# Tuning a nanobody against a Vagococcus HD domain-containing protein

The target is an HD domain-containing protein from Vagococcus: MKAYLTTDVTGDLKQDITELLVAYQYSNVASHSIQVAEEAERLCIRYGLPKEWGYTAGLLHDISVIIPNEERVALCQSYQMVVCEAEKKIPMILHQRLSKLMAVECFQIENKEITGAIECHTTLRANPTTLDLILFIADKIQWDQADSPPYLAGLLLALETSLESAALYFINWMFAQGVLVKHTWAVEAQLWLEHKFV

The starting nanobody, numbered sequentially like the target rather than by an antibody scheme: QVQLQESGGGLVQPGGSLRLSCAASGRIGGNQFMSWFRQAPGKEREFVATADWGDGFTFYADSVQGRFTVSRDNAKNTVYLQMNSLKPEDTAVYYCAINRMFYLIRPGSYWGQGTQVTVSS

Here is the predicted structure of the unmutated complex.
């Protein structure tokens, strides 16, 4: 993990992740990460979590984009991680699990609520924590282009009901578009969320 | 707003080759994916290949693996699809798209107009 760090880790997390991402020519990811951090902070306030949990999770959630896609499977296996068939076919999915590892090893994040939310921010998971839901949703709200995502209006409407309604809305929209490979965590999350509304 | 223009389609015999181009008129950032999709008459649009704009990683549908190669030219904001060993079942309209969500088969609203590829004797 630390071999990918080409800039200093000073303890100023926003500055540290920005300099690292810019050094890899991912300035748009740095901007996106800040926007997600701010959205997750607002949602933490709204739903009664420490605001810094959302902010920190948002800053770090995509940090592993600096790891080349072709290296991701082997890197995960070197950590004795079980890589599923979805992740082998589409190693881009591993950015959520690798970002968790970077948060722990490179940025010294010890709070398992934060690192757990990062680990599933793309796929979610069954029985999600409140922060898992917040980061998942914040990442879908904050879009790093000028246009609105096609699901945004429906997502925000569902969010007026609950975090769980918004998460289920997005997962249903995503599956209705069709996915290249169904990740087990996303399927399990959908099933768990559906049982919440029985 | 990014606009996409596909070109390079045509009529070719089985076993032949074609090279498709997709030029983007707007800024493409890192962590975005330029992808090829195709739609045969009476069928749903299906994924063909993708290129990660950031690191150049490529991923292919099983049906085209080993026959098709995707590449990019960042200076020209262009992705290419080299199609070799073409088969009649490759006959379709080929579409280029920008995928922010790399895992989607149908990424929503940013499609080009398509270019027809016909593989026939």
């Amino acid at each position: 993990m630390k071999a990918y760090l080409t800039t200093d880790v000073t303890g100023d997390l926003k500055q540290d992740i920005t300099e690292l991402l810019v050094a890899y020519q991912y300035s748009n990811v740095a901007s996106h990460s800040i926007q997600v951090a701010e959205e997750a902070e607002r949602l933490c306030i709204r739903y009664g979590l420490p605001k810094e949990w959302g902010y920190t999770a948002g800053l770090l959630h995509d940090i592993s984009v600096i790891i080349p896609n072709e290296e991701r499977v082997a890197l995960c296996q070197s950590y004795q991680m079980v890589v599923c068939e979805a992740e082998k076919k589409i190693p881009m999915i591993l950015h959520q699990r690798l970002s968790k590892l970077m948060a722990v090893e490179c940025f010294q994040i010890e709070n398992k609520e934060i690192t757990g939310a990062i680990e599933c921010h793309t796929t979610l998971r069954a029985n999600p924590t409140t922060l898992d839901l917040i980061l998942f949703i914040a990442d879908k709200i904050q879009w790093d282009q000028a246009d609105s995502p096609p699901y945004l209006a429906g997502l925000l409407l569902a969010l007026e009901t609950s975090l769980e309604s918004a998460a289920l809305y997005f997962i249903n929209w995503m599956f209705a578009q069709g996915v290249l490979v169904k990740h087990t965590w996303a399927v399990e999350a959908q099933l768990w969320l559906e049982h919440k509304f029985v | 707003q990014v606009q996409l223009q596909e070109s390079g389609g045509g009529l070719v015999q089985p076993g032949g080759s074609l090279r498709l181009s997709c030029a983007a008129s707007g800024r493409i950032g890192g962590n975005q994916f330029m992808s090829w999709f195709r739609q045969a008459p009476g069928k749903e649009r299906e994924f063909v290949a993708t290129a990660d704009w950031g690191d150049g990683f490529t991923f292919y549908a099983d049906s085209v693996q080993g026959r098709f190669t995707v590449s990019r030219d960042n200076a020209k904001n262009t992705v290419y699809l080299q199609m070799n060993s073409l088969k009649p079942e490759d006959t379709a309209v080929y579409y280029c798209a920008i995928n922010r969500m790399f895992y989607l088969i149908r990424p929503g609203s940013y499609w080009g107009q398509g270019t027809q590829v016909t593989v026939s004797s």

All structures and shifts in binding here are predictions, not measurements.

## 1. Phe59 to Tyr, Ile105 to Phe, Tyr110 to Leu

The binder's Phe59 rests on target Ile90 and Leu180, Ile105 lies along Gly178 to Leu180, and Tyr110 hydrogen-bonds to Asp147. With these changes, predicted binding worsens. Phe105 keeps the old contacts and Tyr59 trades Ile90 for Lys89, but Leu110, lacking a hydroxyl, lets go of Asp147. That may contribute, though the changes cannot be separated.

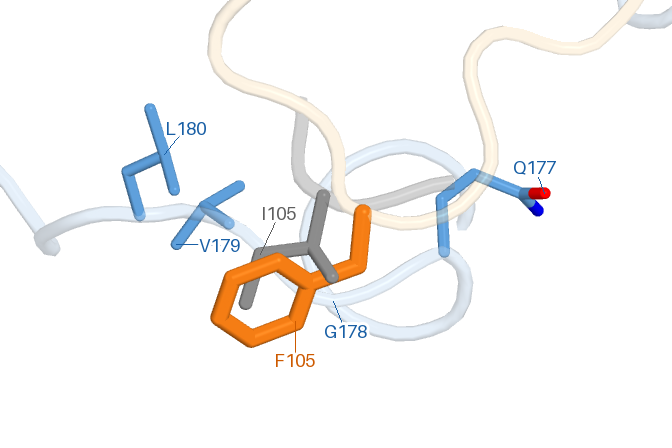
Ile105 to Phe beside target Gln177 to Leu180, with the old side chain gray, the new one orange and the target blue. Here and below, any dashes link polar atoms that lie close in one sampled model; the text goes by what most predictions agree on, which may be fewer bonds.

## 2. Tyr103 to His, Ile105 to Ala, Arg106 to Gly

In CDR3, Tyr103, Ile105 and Arg106 make backbone hydrogen bonds to target Leu180, Gly178 and Gln177, respectively. Modelled binding under these changes is impaired. His103 moves to target His95 and Thr122, Ala105 touches Ile90 and Leu180, and the backbone bonds disappear. Smaller side chains probably hold this stretch in register less well.

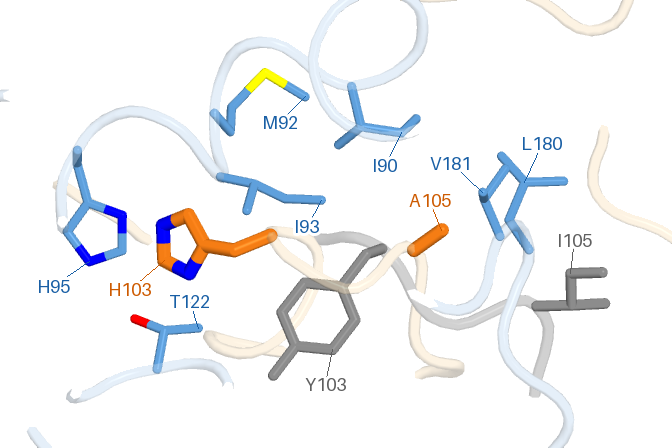
Tyr103 to His and Ile105 to Ala near target His95, Thr122 and Leu180, with the old binder laid onto the new pose.

## 3. Asp55 to Ile, Phe57 to Val, Phe102 to Tyr

The binder's Asp55 hydrogen-bonds to target Asn69, Phe57 covers Asn69, Glu70, Pro91 and Met92, and Phe102 sits against Ile90, Met92, Ile93 and His95. This candidate is predicted to bind less tightly than the best design so far. The pose shifts, and Tyr102 reaches target Thr122, Met174 and Val179. However, Ile55 cannot hydrogen-bond through its side chain and Val57 only grazes Lys89, so a loosened CDR2 is a plausible cost.

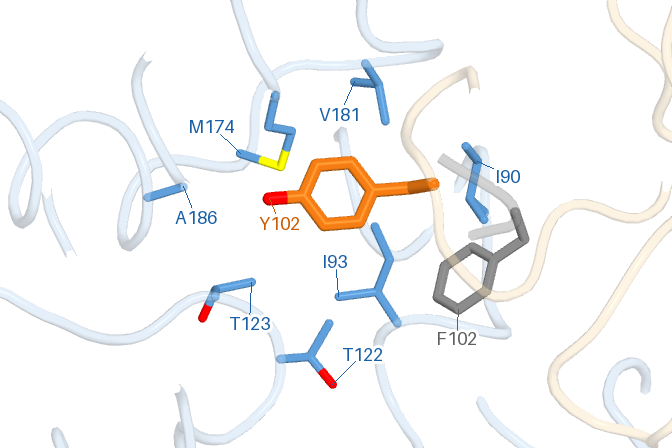
Phe102 to Tyr among target Ile90, Ile93, Thr122 and Met174.

## 4. Arg100 to Leu

The binder's Arg100 forms a salt bridge with target Asp144. Computed engagement of the target wanes with this change. Leu100 leans on target Trp143 and Gln145, which apparently does not make up for losing a positive charge beside acidic residues.

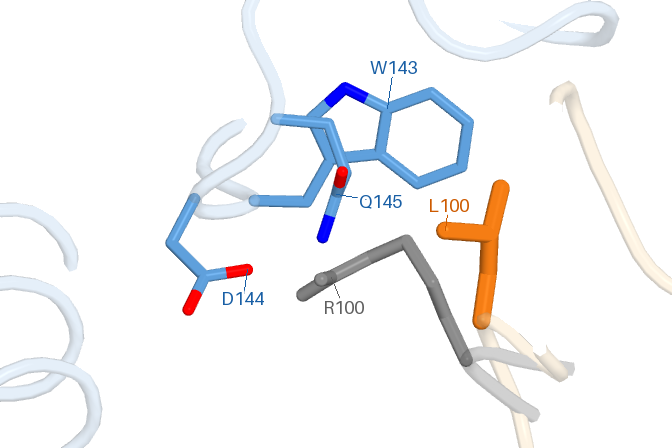
Arg100 to Leu next to target Trp143, Asp144 and Gln145.

## 5. Met101 to Phe, Tyr103 to Asp, Ile105 to Leu

The binder's Met101 nestles against target Trp143, Tyr151 and Phe170, Tyr103 touches Met174, and Ile105 follows Gly178 to Leu180. In this candidate, the predicted interaction is weakened. Neither Phe101 nor Asp103 finds a lasting partner, while Leu105 retains Val179 and Leu180. A carboxylate is probably a poor match for the nonpolar surface around binder position 103.

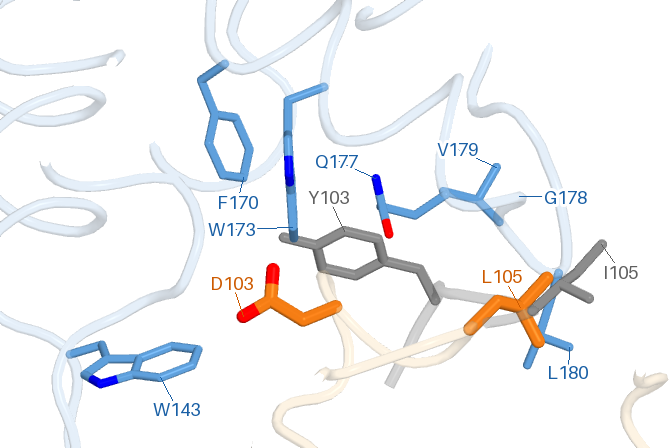
Ile105 to Leu and Tyr103 to Asp near target Trp173 and Gln177 to Leu180.

## 6. Gly29 to Arg, Phe59 to Tyr, Tyr103 to Ile

The binder's Gly29 skims target Asn28, Phe59 meets Ile90 and Leu180, and Tyr103 meets Met174 and Leu180. Predicted affinity falls far below that of the best design so far. The complex has no reliable placement, so contacts cannot tell us which change is responsible.

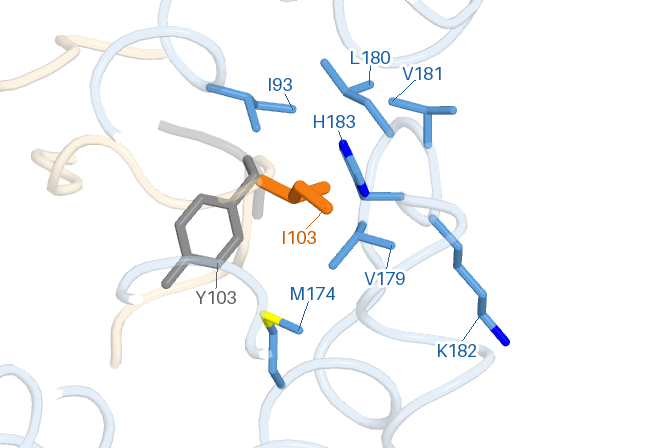
Tyr103 to Ile with target Ile93, Met174, Val179 and Leu180.

## 7. Met101 to Ser, Phe102 to Leu, Ile105 to Leu

The binder's Met101 touches the aromatics around target Trp143, Phe102 the patch around Met92, and Ile105 the Gly178 loop. Here, modelled binding worsens. Ser101 leaves the aromatics, Leu102 keeps only Ile90, and Leu105 only Leu180. Binder Arg100 gains a salt bridge to target Asp62, but the thinner hydrophobic contact likely outweighs it.

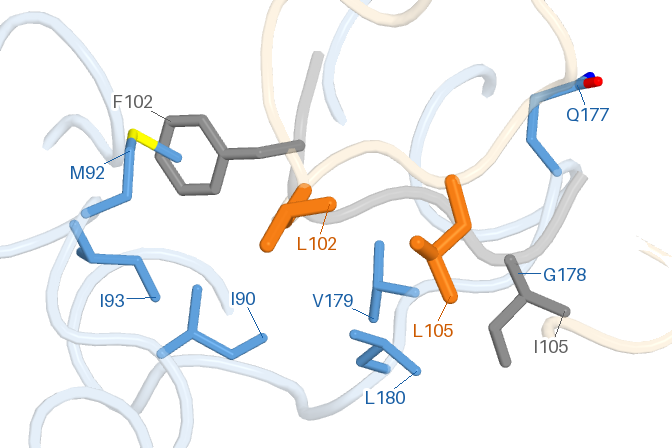
Phe102 to Leu and Ile105 to Leu near target Ile90, Met92 and Leu180.

## 8. Arg100 to Val, Leu104 to Val, Tyr110 to Leu

The binder's Arg100 pairs with target Asp144, Leu104 lies on Trp173 and Met174, and Tyr110 bonds to Asp147. Predicted binding under these changes is severely impaired. No trustworthy pose emerges, although stripping the partners of both aspartates while shortening a hydrophobic side chain could explain the drop.

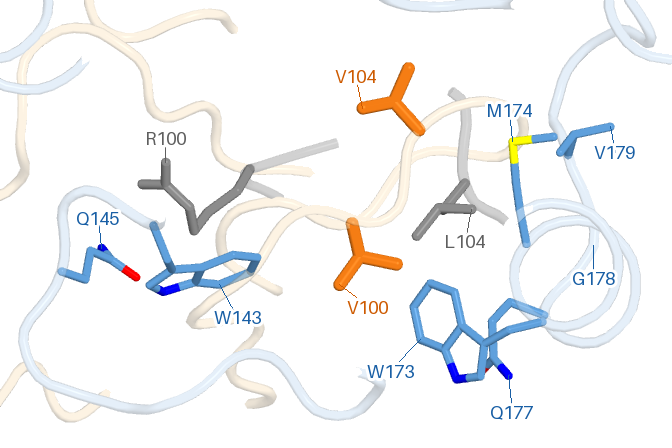
Leu104 to Val and Arg100 to Val near target Trp143, Trp173 and Met174, with the candidate laid onto the earlier design's pose.

## 9. Asp55 to Phe, Tyr103 to Ala, Arg106 to Leu

The binder's Asp55 bonds to target Asn69, Tyr103 contacts Met174 and Leu180, and Arg106 bonds to the backbone of Ala176 and Gln177. This candidate is expected to bind far less tightly than the best design so far. Its placement is too uncertain to read, but disturbing CDR2 and CDR3 together may leave too little to anchor it.

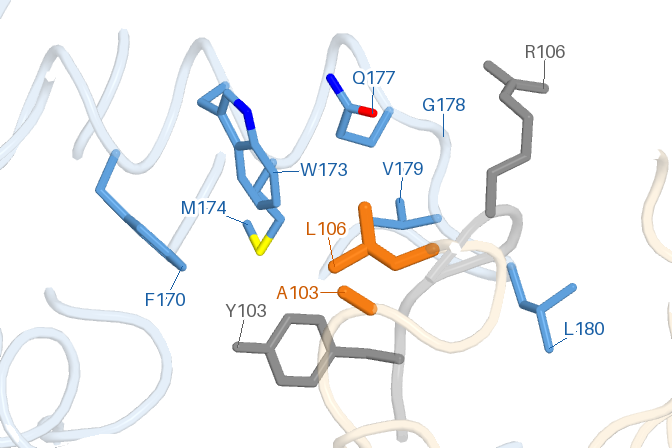
Tyr103 to Ala and Arg106 to Leu near target Met174, Gln177 and Leu180.

## 10. Gly29 to Ser, Tyr103 to Asn, Ile105 to Met

The binder's Gly29 brushes target Asn28, while Tyr103 and Ile105 pair with the backbone at Leu180 and Gly178. Modelled engagement drops sharply. In a shifted pose, Ser29 touches Asn28, but Asn103 has no stable contact and Met105 hardly reaches Gly178. Losing CDR3's hold on that target loop seems the likeliest cause.

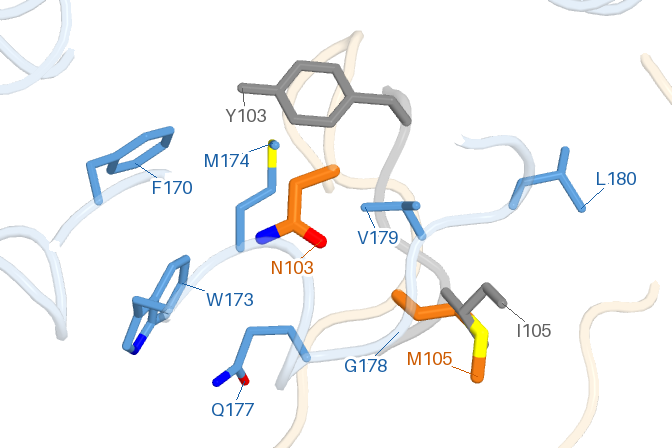
Ile105 to Met and Tyr103 to Asn near target Met174 and Gly178 to Leu180.

## 11. Gly29 to Gln, Asp52 to His, Tyr110 to Lys

The binder's Gly29 sits close to target Asn28, Asp52 hydrogen-bonds to Asn69, and Tyr110 to Asp147. The computed interaction is weakened in this candidate. Gln29 rests against Asn28, but His52 loses the Asn69 bond and Lys110 does not settle on Asp147. Opposite charge alone seems insufficient to replace the tyrosine's fit.

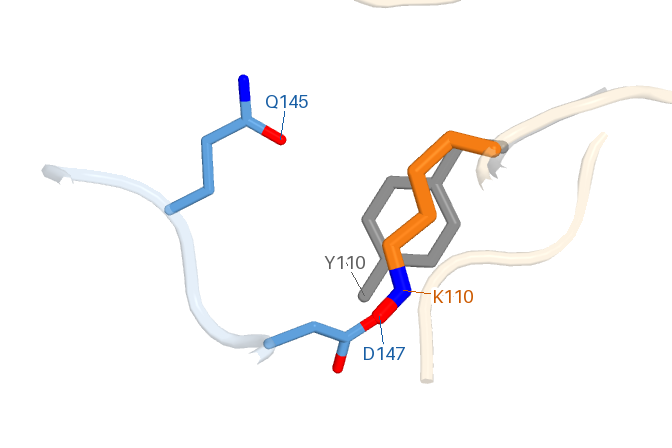
Tyr110 to Lys beside target Gln145 and Asp147.

## 12. Phe57 to Asn, Arg100 to Gln, Tyr103 to Phe

The binder's Phe57 spans target Asn69 to Pro91 and Met92, Arg100 pairs with Asp144, and Tyr103 meets Met174 and Leu180. Predicted affinity is greatly diminished versus the best design so far. The pose moves: Asn57 bonds to the Lys89 backbone, Gln100 hydrogen-bonds to Asp144, and Phe103 keeps Met174 but not Leu180. Binder Asp55 also loses its Asn69 bonds, suggesting that the ring at position 57 helps seat CDR2.

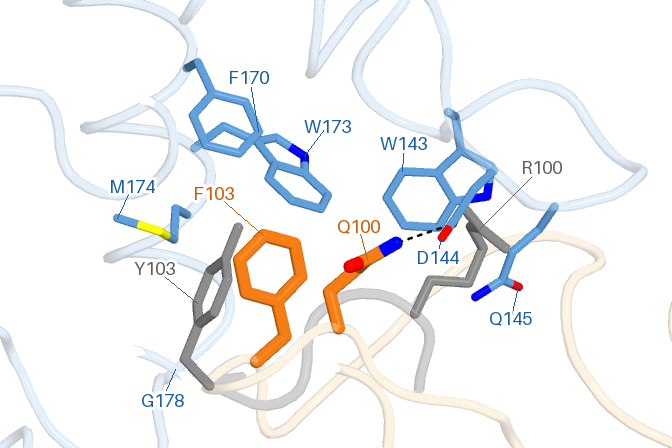
Tyr103 to Phe and Arg100 to Gln near target Trp143, Asp144 and Met174.

## 13. Gln32 to Tyr

In CDR1, Gln32 makes only glancing contact with target Gln145. With this change, predicted binding worsens. Tyr32 hydrogen-bonds to target Asp144 and lies against it and Gln145. These added contacts look favorable and do not explain the result.

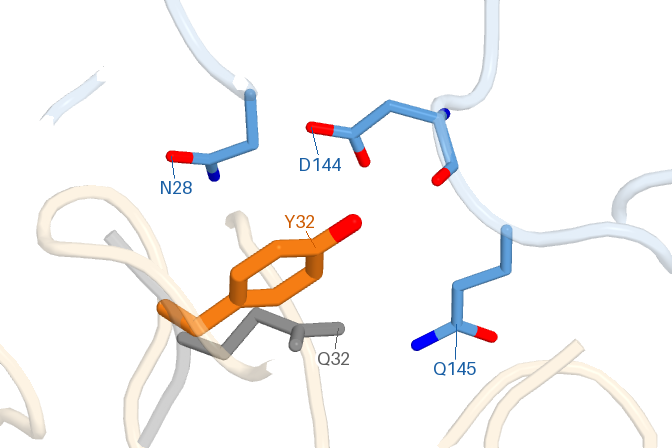
Gln32 to Tyr near target Asn28, Asp144 and Gln145.

## 14. Phe57 to Trp

The binder's Phe57 lies across target Asn69, Glu70, Pro91 and Met92. Predicted binding under this change is improved, and the candidate becomes the best design so far, carrying Trp57 forward.

The indole sits on Asn69 and Pro91, where its broader face may fit better, since proline stacks well against aromatic rings. CDR3 also adjusts: Arg100 swaps target Asp144 for Asp62 and His32, and Met101 releases Tyr151 and Phe170. The gain belongs to this change, but its mechanism may not be purely local.

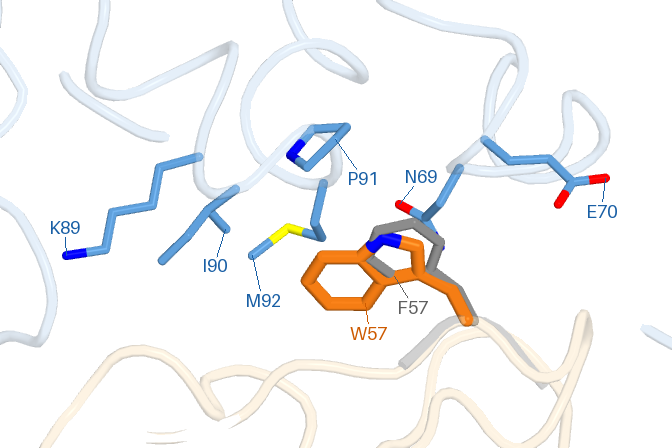
Phe57 to Trp near target Asn69, Glu70, Pro91 and Met92.

## 15. Asp55 to Tyr, Met101 to Ile, Arg106 to Leu

In the Trp57 design, Asp55 bonds to target Asn69, Met101 touches Trp143, and Arg106 lightly contacts Ala176 and Gln177. This candidate is computed to bind much less tightly than the best design so far. There is no dependable pose, so blaming the loss of Asp55's compact hydrogen bonding is only a guess.

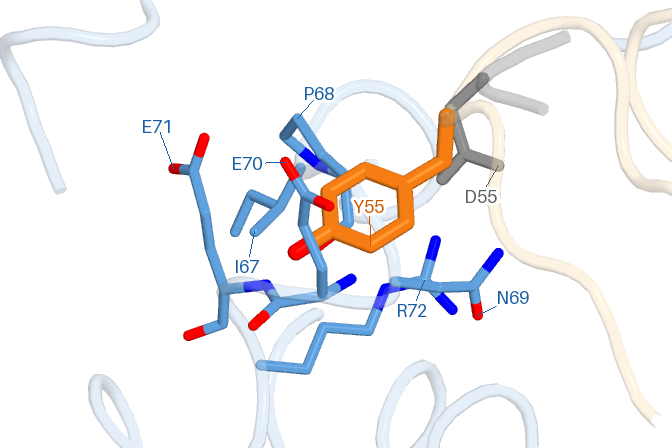
Asp55 to Tyr near target Pro68, Asn69 and Glu70, with the candidate laid onto the earlier design's pose.

## 16. Asp52 to Lys, Asp55 to Ile, Phe59 to Asn

The binder's Asp52 and Asp55 both hydrogen-bond to target Asn69, and Phe59 now rests on Lys89 and Leu180. Predicted engagement falls steeply. The binder cannot be placed with confidence, plausibly because both carboxylates that hold Asn69 disappear along with a nearby ring.

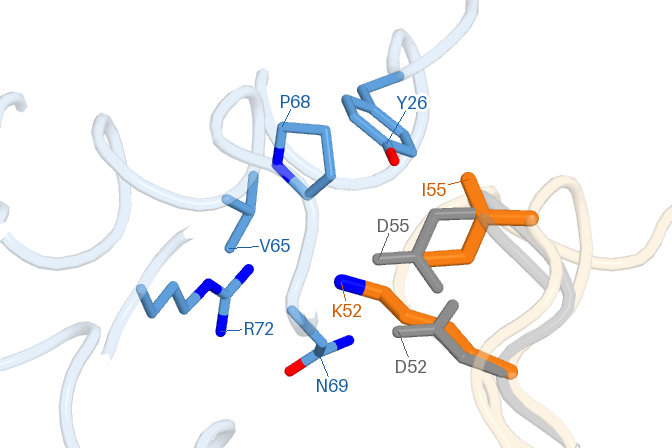
Asp55 to Ile and Asp52 to Lys near target Tyr26, Pro68 and Asn69, with the candidate laid onto the earlier design's pose.

## 17. Gly30 to Lys

The backbone of binder Gly30 hydrogen-bonds to target Asn28. In this candidate, the modelled interaction is greatly weakened. Lys30 bonds to target Gln25 and leans on Tyr26, but the Asn28 bond is gone. Glycine may permit a close approach or backbone shape that lysine cannot.

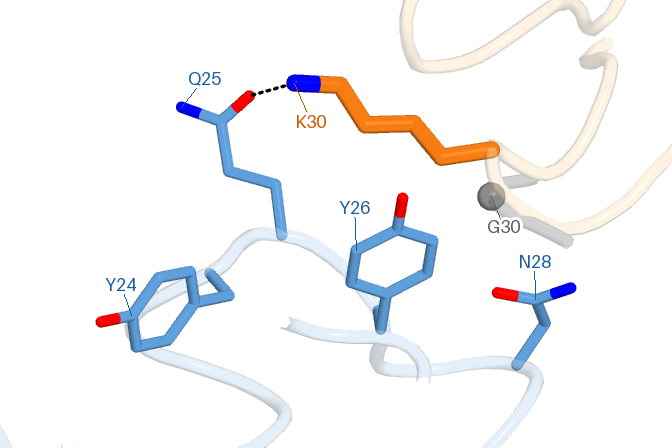
Gly30 to Lys near target Gln25, Tyr26 and Asn28.

## 18. Phe102 to Pro, Tyr103 to Trp, Ile105 to Leu

The binder's Phe102 currently touches target Ile90, Met92 and Leu180, Tyr103 touches Met92 and bonds to the Leu180 backbone, and Ile105 follows Gly178 and Val179. Predicted affinity improves over the best design so far, and all three changes are kept.

Trp103 fills a largely hydrophobic pocket lined by target Ile90, Met92, Ile93, Thr122, Met174 and Val179. Pro102 retains only Met92, perhaps making room and stiffening the loop. Leu105 adds Leu180, and the backbone bonds at 103 and 105 survive. The indole is a tempting explanation, but no change is tested alone, and Leu105 also appears in weaker candidates.

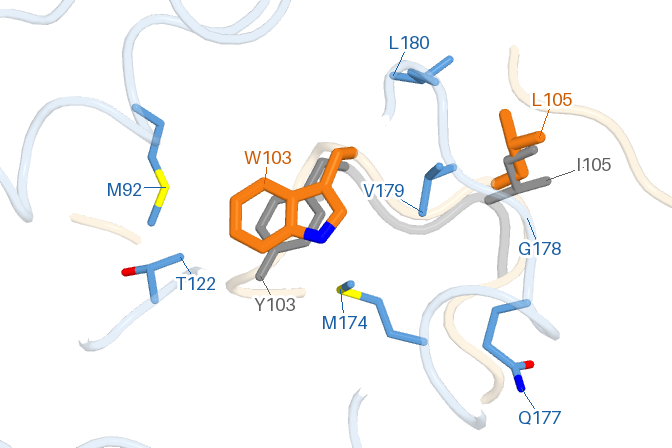
Tyr103 to Trp and Ile105 to Leu near target Met92, Thr122, Met174 and Gly178 to Leu180.

## What this target wants from a binder

The best design overall combines Trp57, Pro102, Trp103 and Leu105, and is predicted to bind far better than the start, with a confidently modelled interface: QVQLQESGGGLVQPGGSLRLSCAASGRIGGNQFMSWFRQAPGKEREFVATADWGDGWTFYADSVQGRFTVSRDNAKNTVYLQMNSLKPEDTAVYYCAINRMPWLLRPGSYWGQGTQVTVSS

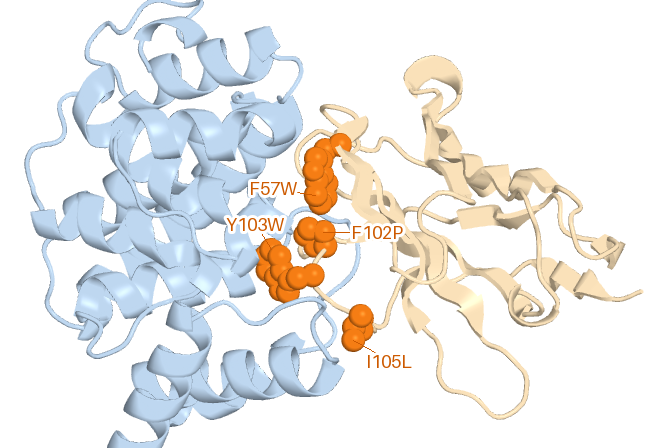
The whole final complex, with the target pale blue, the binder pale orange and side chains that differ from the start as orange spheres.

The predictions favor a hydrophobic CDR3 whose backbone pairs with target Gln177, Gly178 and Leu180. Binder Trp103, accompanied by Pro102, occupies the pocket between target Met92 and Met174. Around it, Met101 meets target Trp143 and Phe170, Leu104 meets Trp173 and Met174, and Leu105 covers Val179 and Leu180.

In CDR2, they favor a large aromatic at 57 against target Pro91, with Asp52 and Asp55 holding Asn69. Elsewhere, they support keeping binder Gly30 by target Asn28, Tyr110 by Asp147, and a positive charge at 100, whose acidic partner varies and ends up as target Asp139.

The changes to avoid, on these predictions, are Leu at binder position 100, Lys at 30 and Tyr at 32, each tested alone. Small or strongly polar residues at 57 and 103, and replacements for the CDR2 aspartates, also fare poorly, though only in combinations. Extra contacts alone do not guarantee better predicted binding.